# Editing a minibinder against diacetyl reductase

The target was diacetyl reductase from Pseudomonadota. Its site comprised an exposed strand and the surrounding loops and helices.

Target sequence: MQPDRKSLLITGAGHGIGKATARLMAKRGWIVGVNDLKEEFANEAVEAILAAGGEAFPVVENVSTREGVEAAITAVVEKTGQLNGLVNNAAWVRYQTIPDIAPETLDRMLQIGFSGVVWGIQAAARAMANGGTIVNVASAAGFRSAPRSLVYSGIKAGVMGLTRAAAVELGPQNIRVNAVAPSAVPTEGTARHRSAERDAKRISDTPLGRLGTVDDIARAIGYLLGPESDFITGQVLSADGGIGIAIN

Starting binder, 72 residues: SKYDEDDYPFILDLPNPNAPDGSSPSGSIVSFFFDADGDYVFALDADGNELSDDDLKDFDYDEIDFYIDFFF

In silico complex, binder last:
């Protein structure tokens, strides 16, 4: 490994925003630990990065536990000699009405989306003895809520609080801690069911006049990981085309 | 036939529009399972039976798409 290159762990990086961020940061010269629970997902994302000329390796760990998170960070440090960045992106979500929320569902959502962020900050702070940067993936749900999102909205708002508190405590170690709050990003998931009228309405409600992409979010994360944000810590950056602050 | 929730990071519970009158709220829920890319994979009724495309035709897909977008 090149000891002068920056290393990064991204949790939940086998798909979506995490995968796009891994690809982008590898293109920017970072050595990327691609975390996923499923080995095949981590390997597929790594293979794509290697094929594009980047440098990455799989980190197959369950980040719902402190031990799994510590193991993931240790793997990066053992592979590269250092940890310069952490992106806390892993999530598991179930949308339910309030009466239907079961204790097991609540616990799983909290373990991955909230406690996993706490453990990531804790382990990264230990590994980043000479400084570093942490980016937490929050959500527009931390500011505005849909029905069925009691737990998810609470978690994502809580991640904003974790970001602020970690920034205050870790600033003296030269560790910056920020969050990105994405808007909804369309997928190819239920494409046969998508409404052209709903997409047009969302576009008209968005000041920048288009739907976002995973690459839009990845670039916001990359900015917060990079040197141009060296005086930015404790902040939540909305990457939503303006929809979150527009009156329509 | 075996559904491991760890494989599906996004699940959406919606009331079944075709539930018989007098059905309990919990007994009429349909759970939609999505993979990590946001792609729909399958849906289960409250008893855990997998539903066909015909069983799902009366759901509000604008609502479903809204929640998928909100996750990603």
């Amino acid at each position: 490994m090149q000891p002068d290159r920056k290393s990064l762990l991204i949790t939940g990086a086998g798909h979506g925003i995490g995968k796009a961020t891994a690809r982008l940061m590898a293109k920017r010269g970072w050595i990327v630990g691609v975390n996923d629970l499923k080995e095949e997902f981590a390997n597929e994302a790594v293979e794509a990065i290697l094929a594009a000329g980047g440098e990455a390796f799989p980190v197959v760990e369950n980040v719902s536990t402190r031990e799994g998170v510590e193991a993931a960070i240790t793997a990066v440090v053992e592979k590269t000699g250092q940890l310069n960045g952490l992106v806390n992106n892993a999530a598991w979500v179930r949308y339910q009405t309030i009466p239907d929320i079961a204790p097991e569902t609540l616990d799983r959502m909290l373990q991955i989306g909230f406690s996993g962020v706490v453990w990531g900050i804790q382990a990264a702070a230990r590994a980043m003895a000479n400084g570093g940067t942490i980016v937490n993936v929050a959500s527009a749900a931390g500011f505005r809520s849909a029905p069925r999102s009691l737990v998810y909205s609470g978690i994502k708002a809580g991640v904003m609080g974790l970001t602020r508190a970690a920034a205050v405590e870790l600033g003296p170690q030269n560790i910056r801690v920020n969050a990105v709050a994405p808007s909804a990003v369309p997928t190819e998931g239920t494409a046969r069911h998508r409404s052209a009228e709903r997409d047009a309405k969302r576009i008209s409600d968005t000041p920048l006049g288009r739907l976002g992409t995973v690459d839009d979010i990845a670039r916001a994360i990359g900015y917060l990981l990079g040197p141009e944000s060296d005086f930015i810590t404790g902040q939540v950056l909305s990457a939503d085309g303006g929809i979150g602050i527009a009156i329509n | 036939s075996k559904y491991d929730e760890d494989d599906y990071p996004f699940i959406l519970d919606l009331p079944n529009p075709n539930a018989p009158d007098g059905s309990s709220p919990s007994g009429s829920i349909v759970s939609f399972f999505f993979d990590a890319d946001g792609d729909y994979v399958f849906a289960l009724d409250a008893d855990g039976n997998e539903l066909s495309d015909d069983d799902l035709k009366d759901f509000d897909y604008d609502e479903i798409d809204f929640y998928i977008d909100f996750f990603f």

Structures and outcomes were computed, not measured, with each edit's effect inferred from how a model scored the interface. Every step edited the running best binder, and edits were carried forward only where stated.

## The strand pairing and the C-terminal region

Step 1 was E5K/F10H/L14F. Binder Glu5 had formed salt bridges with target Arg94 and Arg108, Phe10 had touched target Val93 and Tyr95, and Leu14 target Arg148. The variant underperformed in silico. Both bridges disappeared, while His10 and Phe14 still reached the target. Lysine may have been repelled by the arginines, though its effect was not isolated.

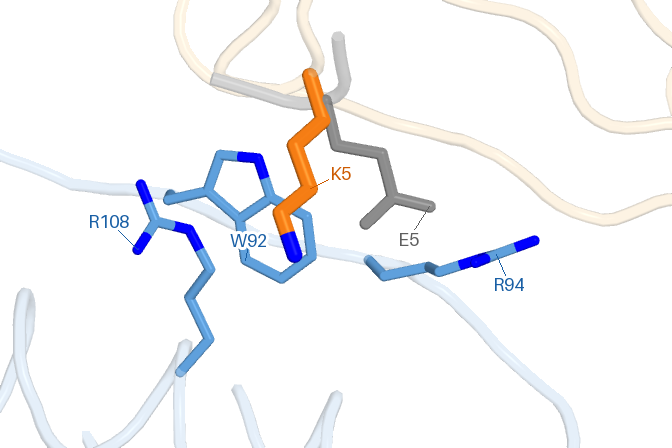
E5K beside target Trp92, Arg94 and Arg108, with the old side chain gray, the new orange and target residues blue. Only one of the repeated predictions is pictured each time, with dashes for its possible hydrogen bonds; the text goes by what most predictions agree on, which may be fewer bonds.

Step 2, F72L, replaced the binder's last residue, which had rested on target Thr187. The score was essentially unchanged. Leucine only grazed the target, suggesting that the ring had contributed little.

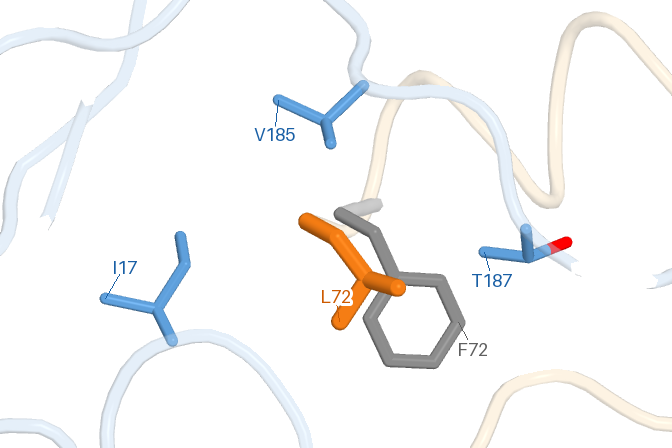
F72L with target Ile17, Val185 and Thr187.

Step 3 combined D6A/D69E/F70L. Binder Asp6 had paired with target Arg108, and Asp69 with target Arg194, Arg198 and Arg202; Phe70 had contacted target Tyr95, Ala141 and Ala146. This design outperformed the start in silico and became the running best. Ala6 and Leu70 made fewer contacts, whereas Glu69 kept the Arg198 and Arg202 bridges, packed against target Val185 and Pro186, and hydrogen-bonded to target Thr190. Glutamate's longer reach plausibly helped, but no edit could be credited alone.

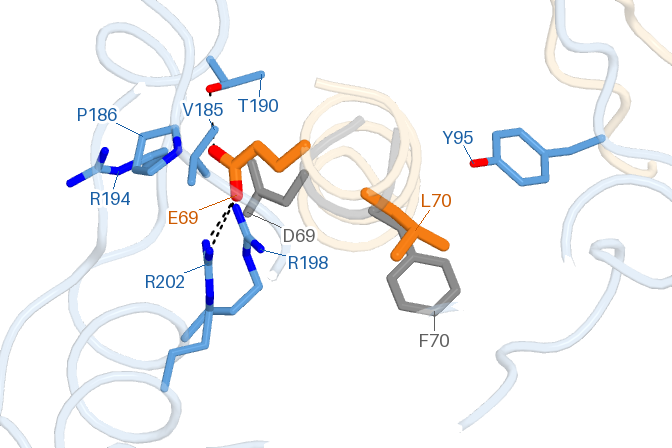
D69E/F70L with target Tyr95, Thr190, Arg198 and Arg202.

In step 4, I11E/D62N/L70I, binder Ile11 had lain against target Trp92 and Arg94 while pairing its backbone with that strand. Binder Asp62 had bridged to target Arg198, and Leu70 had touched target Tyr95. The result was far inferior by the score. No reliable binding arrangement emerged; perhaps a charge in place of hydrophobic Ile11 disrupted the pairing.

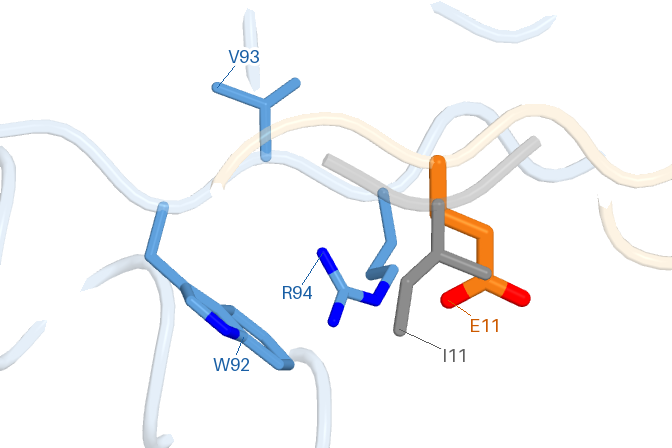
I11E with target Trp92, Val93 and Arg94.

Step 5, Y61W, changed a binder helix residue that had no persistent target contact in the running best. The two scored about alike. Tryptophan found no stable partner either, which probably explained the tie.

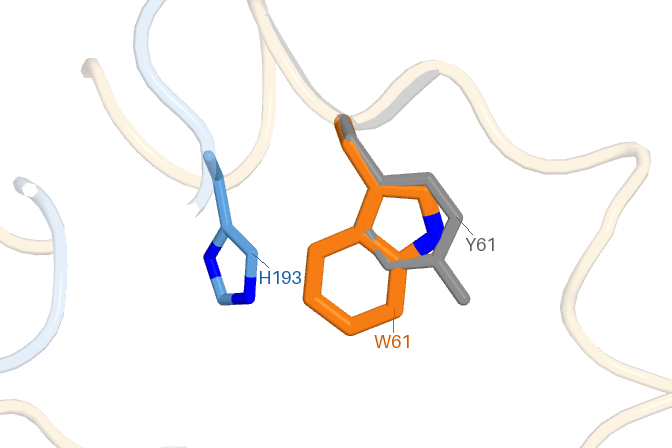
Y61W with target His193.

Step 6, E5D, shortened the binder acid that touched target Trp92 and bridged to Arg94 and Arg108. Performance in silico held level. Aspartate retained the Arg94 bridge and a backbone hydrogen bond to Trp92, so the Arg108 bridge appeared dispensable.

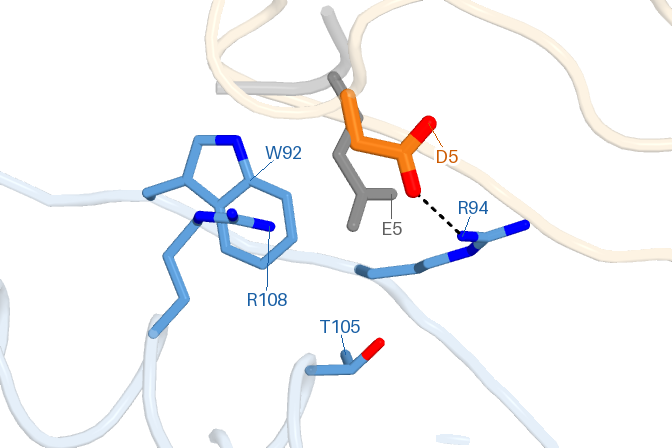
E5D with target Trp92, Arg94 and Arg108.

Step 7 was I11W/D13Y/P15S. Binder Ile11 and Asp13 had paired with the target strand, Asp13 also engaging target Arg94, Gln96 and Arg148, the last of which binder Pro15 brushed. The variant underperformed heavily in silico and could not be placed with confidence. Bulky rings may have crowded the paired strands, and tyrosine could not supply aspartate's charge.

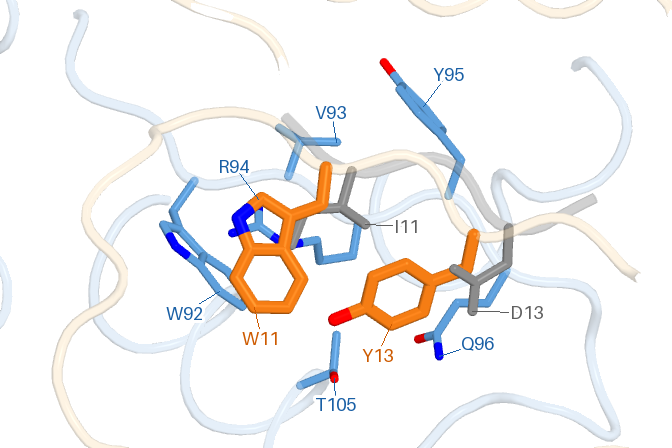
I11W/D13Y with target Trp92, Arg94, Tyr95 and Gln96.

## The outer loops and the second helix

Step 8, A36G, removed the binder methyl group resting on target His15. The score hardly moved. Glycine skimmed target His15 and Gly16, suggesting that the methyl had mattered little.

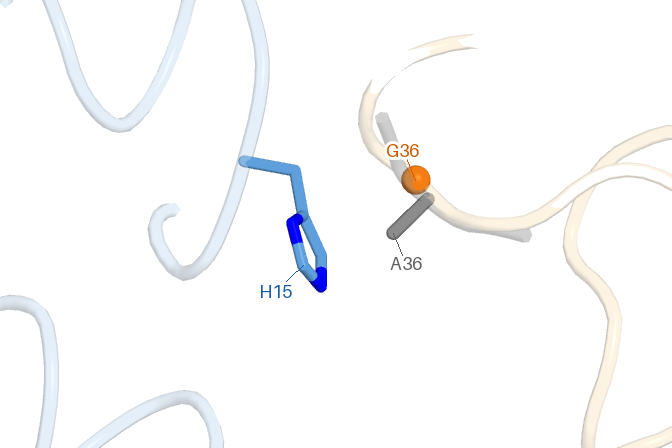
A36G with target His15.

Step 9, E63N, neutralized the binder glutamate paired with target Arg148. By the score, it was inferior to the running best. Asparagine lost that salt bridge and only brushed target Arg198, while some packing elsewhere lapsed. The charge pair probably helped seat the helix.

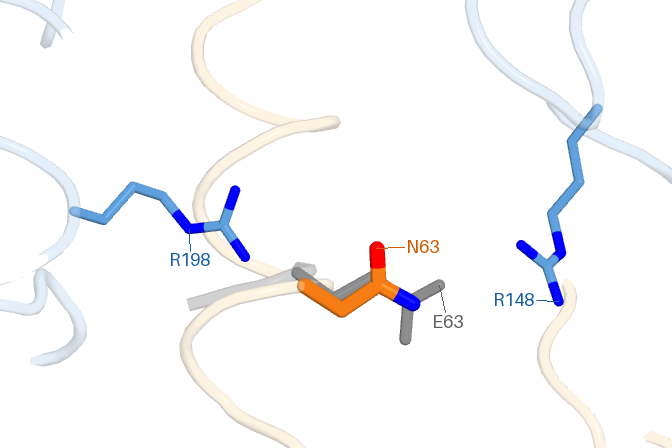
E63N with target Arg148 and Arg198.

Step 10, S26T, altered a binder loop serine in glancing contact with target Asp100. It roughly matched the running best in silico. Threonine made no lasting contact, consistent with a peripheral position.

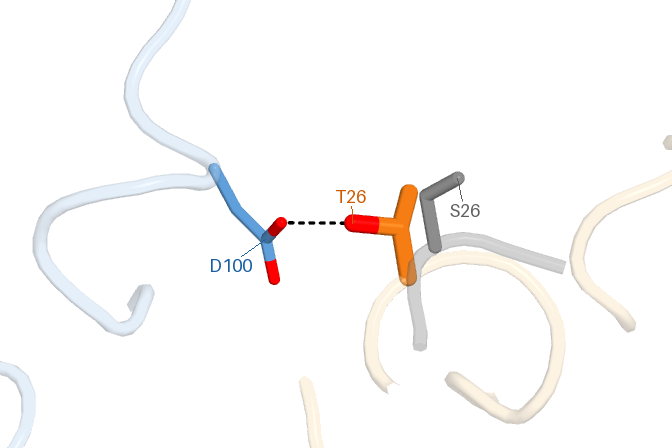
S26T with target Asp100.

Step 11 brought D7Q/L12Y/Y67R. Binder Asp7 had bridged to target Lys38, Leu12 had touched target Tyr95, and Tyr67 had nestled among target Tyr95, Ala146, Pro147 and Arg148. The design underperformed by a wide margin in silico. The binder shifted: Gln7 scarcely reached Lys38, Tyr12 met Tyr95 and Arg148, and Arg67 lay against target Arg202. Trading a well-packed ring for a positive charge among arginines was a likely contributor.

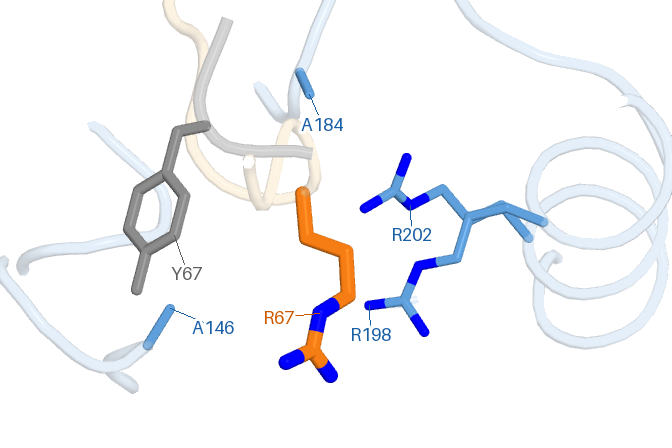
Y67R, with the old binder overlaid on the new pose, near target Ala146, Ala184, Arg198 and Arg202.

## The first strand and its approach loop

Step 12, P9I, replaced a binder proline whose backbone hydrogen-bonded to target Val93. The variant proved inferior by the score. That bond survived, and although binder Asp37 approached the like-charged target Glu188, the contacts offered no clear explanation. Proline's rigidity may have held the loop ready for pairing.

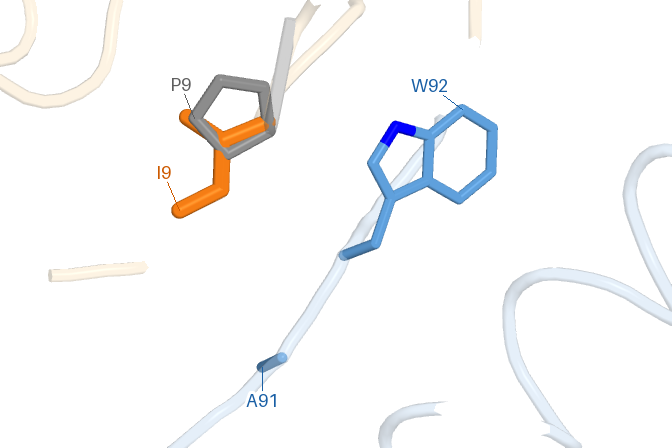
P9I with target Ala91 and Trp92.

Step 13 was Y8M/A36N/E69M. Binder Tyr8 had made a backbone hydrogen bond with target Trp92, Ala36 had touched target His15, and Glu69 had engaged target Thr190, Arg198 and Arg202. In silico, the combination underperformed. Met8 and Asn36 preserved their positions' contacts, but Met69, though still packed, lost the salt bridges and the Thr190 hydrogen bond. The missing carboxylate was a plausible cause.

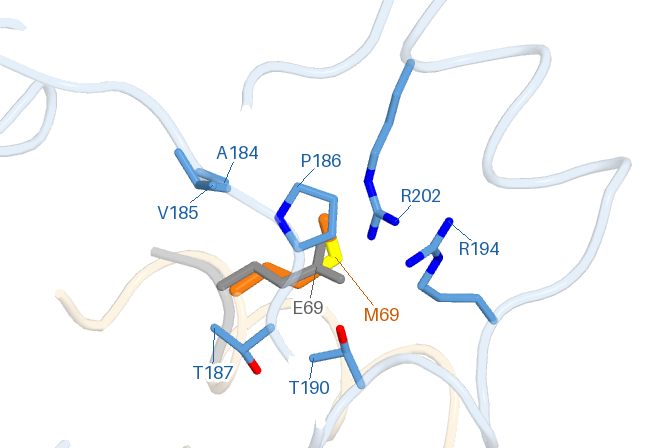
E69M with target Val185, Thr190 and Arg202.

Step 14, E5S/D13N/S31V, changed binder residues surrounding target Arg94: Glu5 and Asp13 had formed salt bridges with it, and Ser31 a hydrogen bond. The design was greatly inferior by the score. All those interactions vanished while the backbone bonds remained, suggesting that strand pairing could not compensate for stripping the arginine of its polar partners.

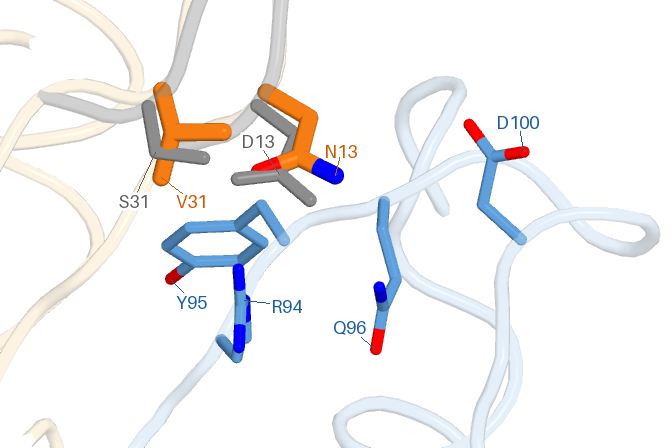
D13N/S31V with target Arg94, Tyr95 and Gln96.

Step 15, E5Y, put a ring where binder Glu5 had met target Trp92, Arg94 and Arg108. It came out about even with the running best. Tyrosine formed no salt bridges but lay against Trp92 and Arg108. Packing may have substituted for charge, with binder Asp13 still serving target Arg94.

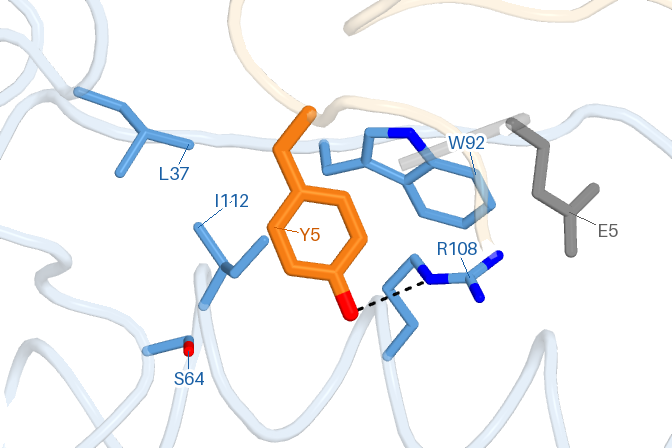
E5Y, with the old binder overlaid on the new pose, near target Trp92 and Arg108.

Step 16, F10V, shrank the binder side chain lying on target Val93 and Tyr95. It was superior by the score and was carried forward as the running best. Valine kept both contacts, binder Tyr67 gained a backbone hydrogen bond to target Tyr95, and binder Leu70 moved from that tyrosine to target Ala141. Valine's branched shape suits strands, and its smaller size may have let the helix settle.

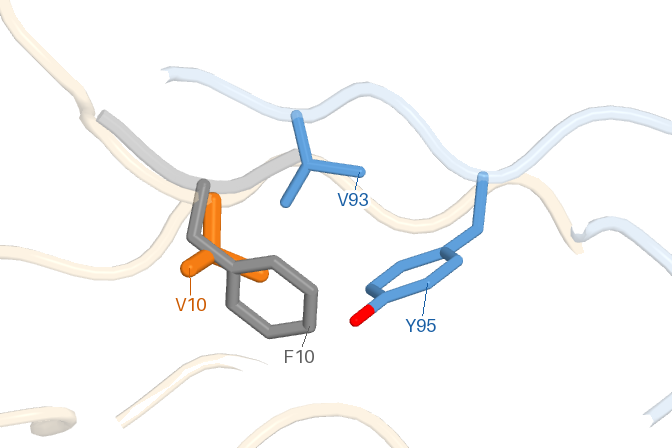
F10V with target Val93 and Tyr95.

## The helix tip and its surroundings

Step 17 combined P9L/E69N/F71V. Binder Pro9 had bonded to target Val93, Glu69 had bridged to target Arg198 and Arg202, and Phe71 had fitted against target Ala91, Trp92, Val93 and Tyr152. The variant underperformed severely in silico. Leu9 kept the backbone bond, Asn69 made hydrogen bonds but no salt bridges, and Val71 reached only target Val93 and Tyr95. Losses of rigidity, charge and packing may have added up.

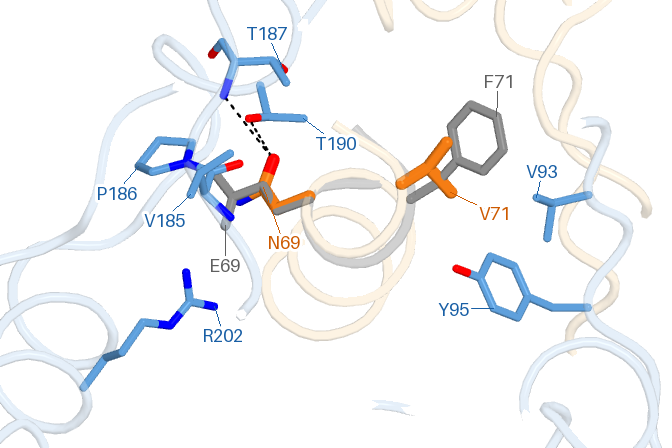
E69N/F71V with target Val93, Tyr95, Thr190 and Arg202.

Step 18 was L14E/D37L/F71V. Binder Leu14 had leaned on target Arg148, Asp37 had hydrogen-bonded to target His15 near Glu188, and Phe71 had sat against target Ala91, Trp92, Val93 and Tyr152. The result was inferior by the score. Glu14 gained a salt bridge to Arg148, and Leu37 traded the His15 bond for packing on Glu188, but Val71 lost Ala91 and Trp92. Removing the ring may have outweighed the gains, although F71V was never tested alone.

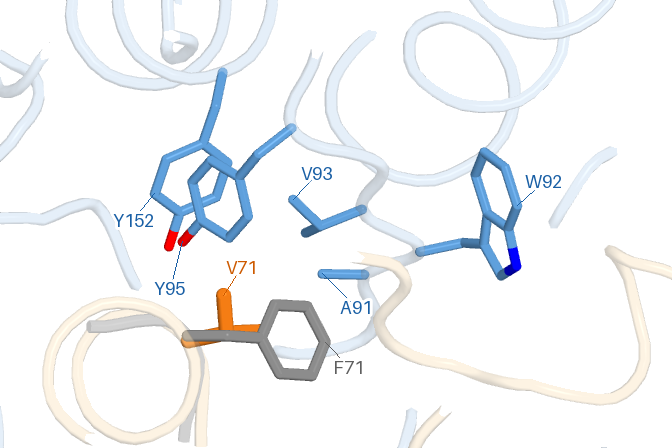
F71V with target Ala91, Trp92, Val93 and Tyr152.

## The whole interface

The overall best was the step 16 design, carrying D6A/F10V/D69E/F70L. It far outperformed the start in silico, and its interface was predicted with confidence.

Final sequence: SKYDEADYPVILDLPNPNAPDGSSPSGSIVSFFFDADGDYVFALDADGNELSDDDLKDFDYDEIDFYIELFF

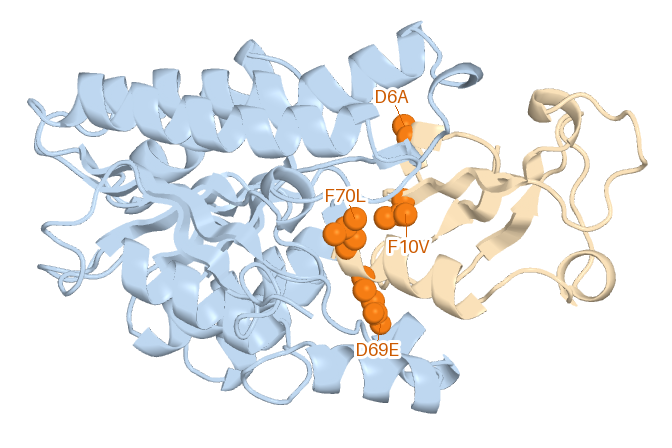
The final complex, with the target pale blue, the binder pale orange and side chains changed from the start as orange spheres.

The predictions favored a binder strand paired with target Val93 and Tyr95, entered through Pro9 and carrying compact Val10 and hydrophobic Ile11. They also favored acids facing target arginines: binder Asp13, supported by Ser31, at Arg94; binder Glu63 at Arg148; and binder Glu69 at Arg198 and Arg202. The binder's aromatic Tyr67 and Phe71 supplied packing from the helix. Single edits supported the choices at positions 9, 10 and 63, while the rest were inferred from contacts and combined edits.

Binder positions 26, 36, 61 and 72 tolerated the single edits tried, and position 5 accepted either acid or tyrosine. The predictions argued against combinations that put charge or bulk at position 11, neutralized the acids at 13 or 69, removed the rings at 67 or 71, or set positive side chains beside the target's arginines.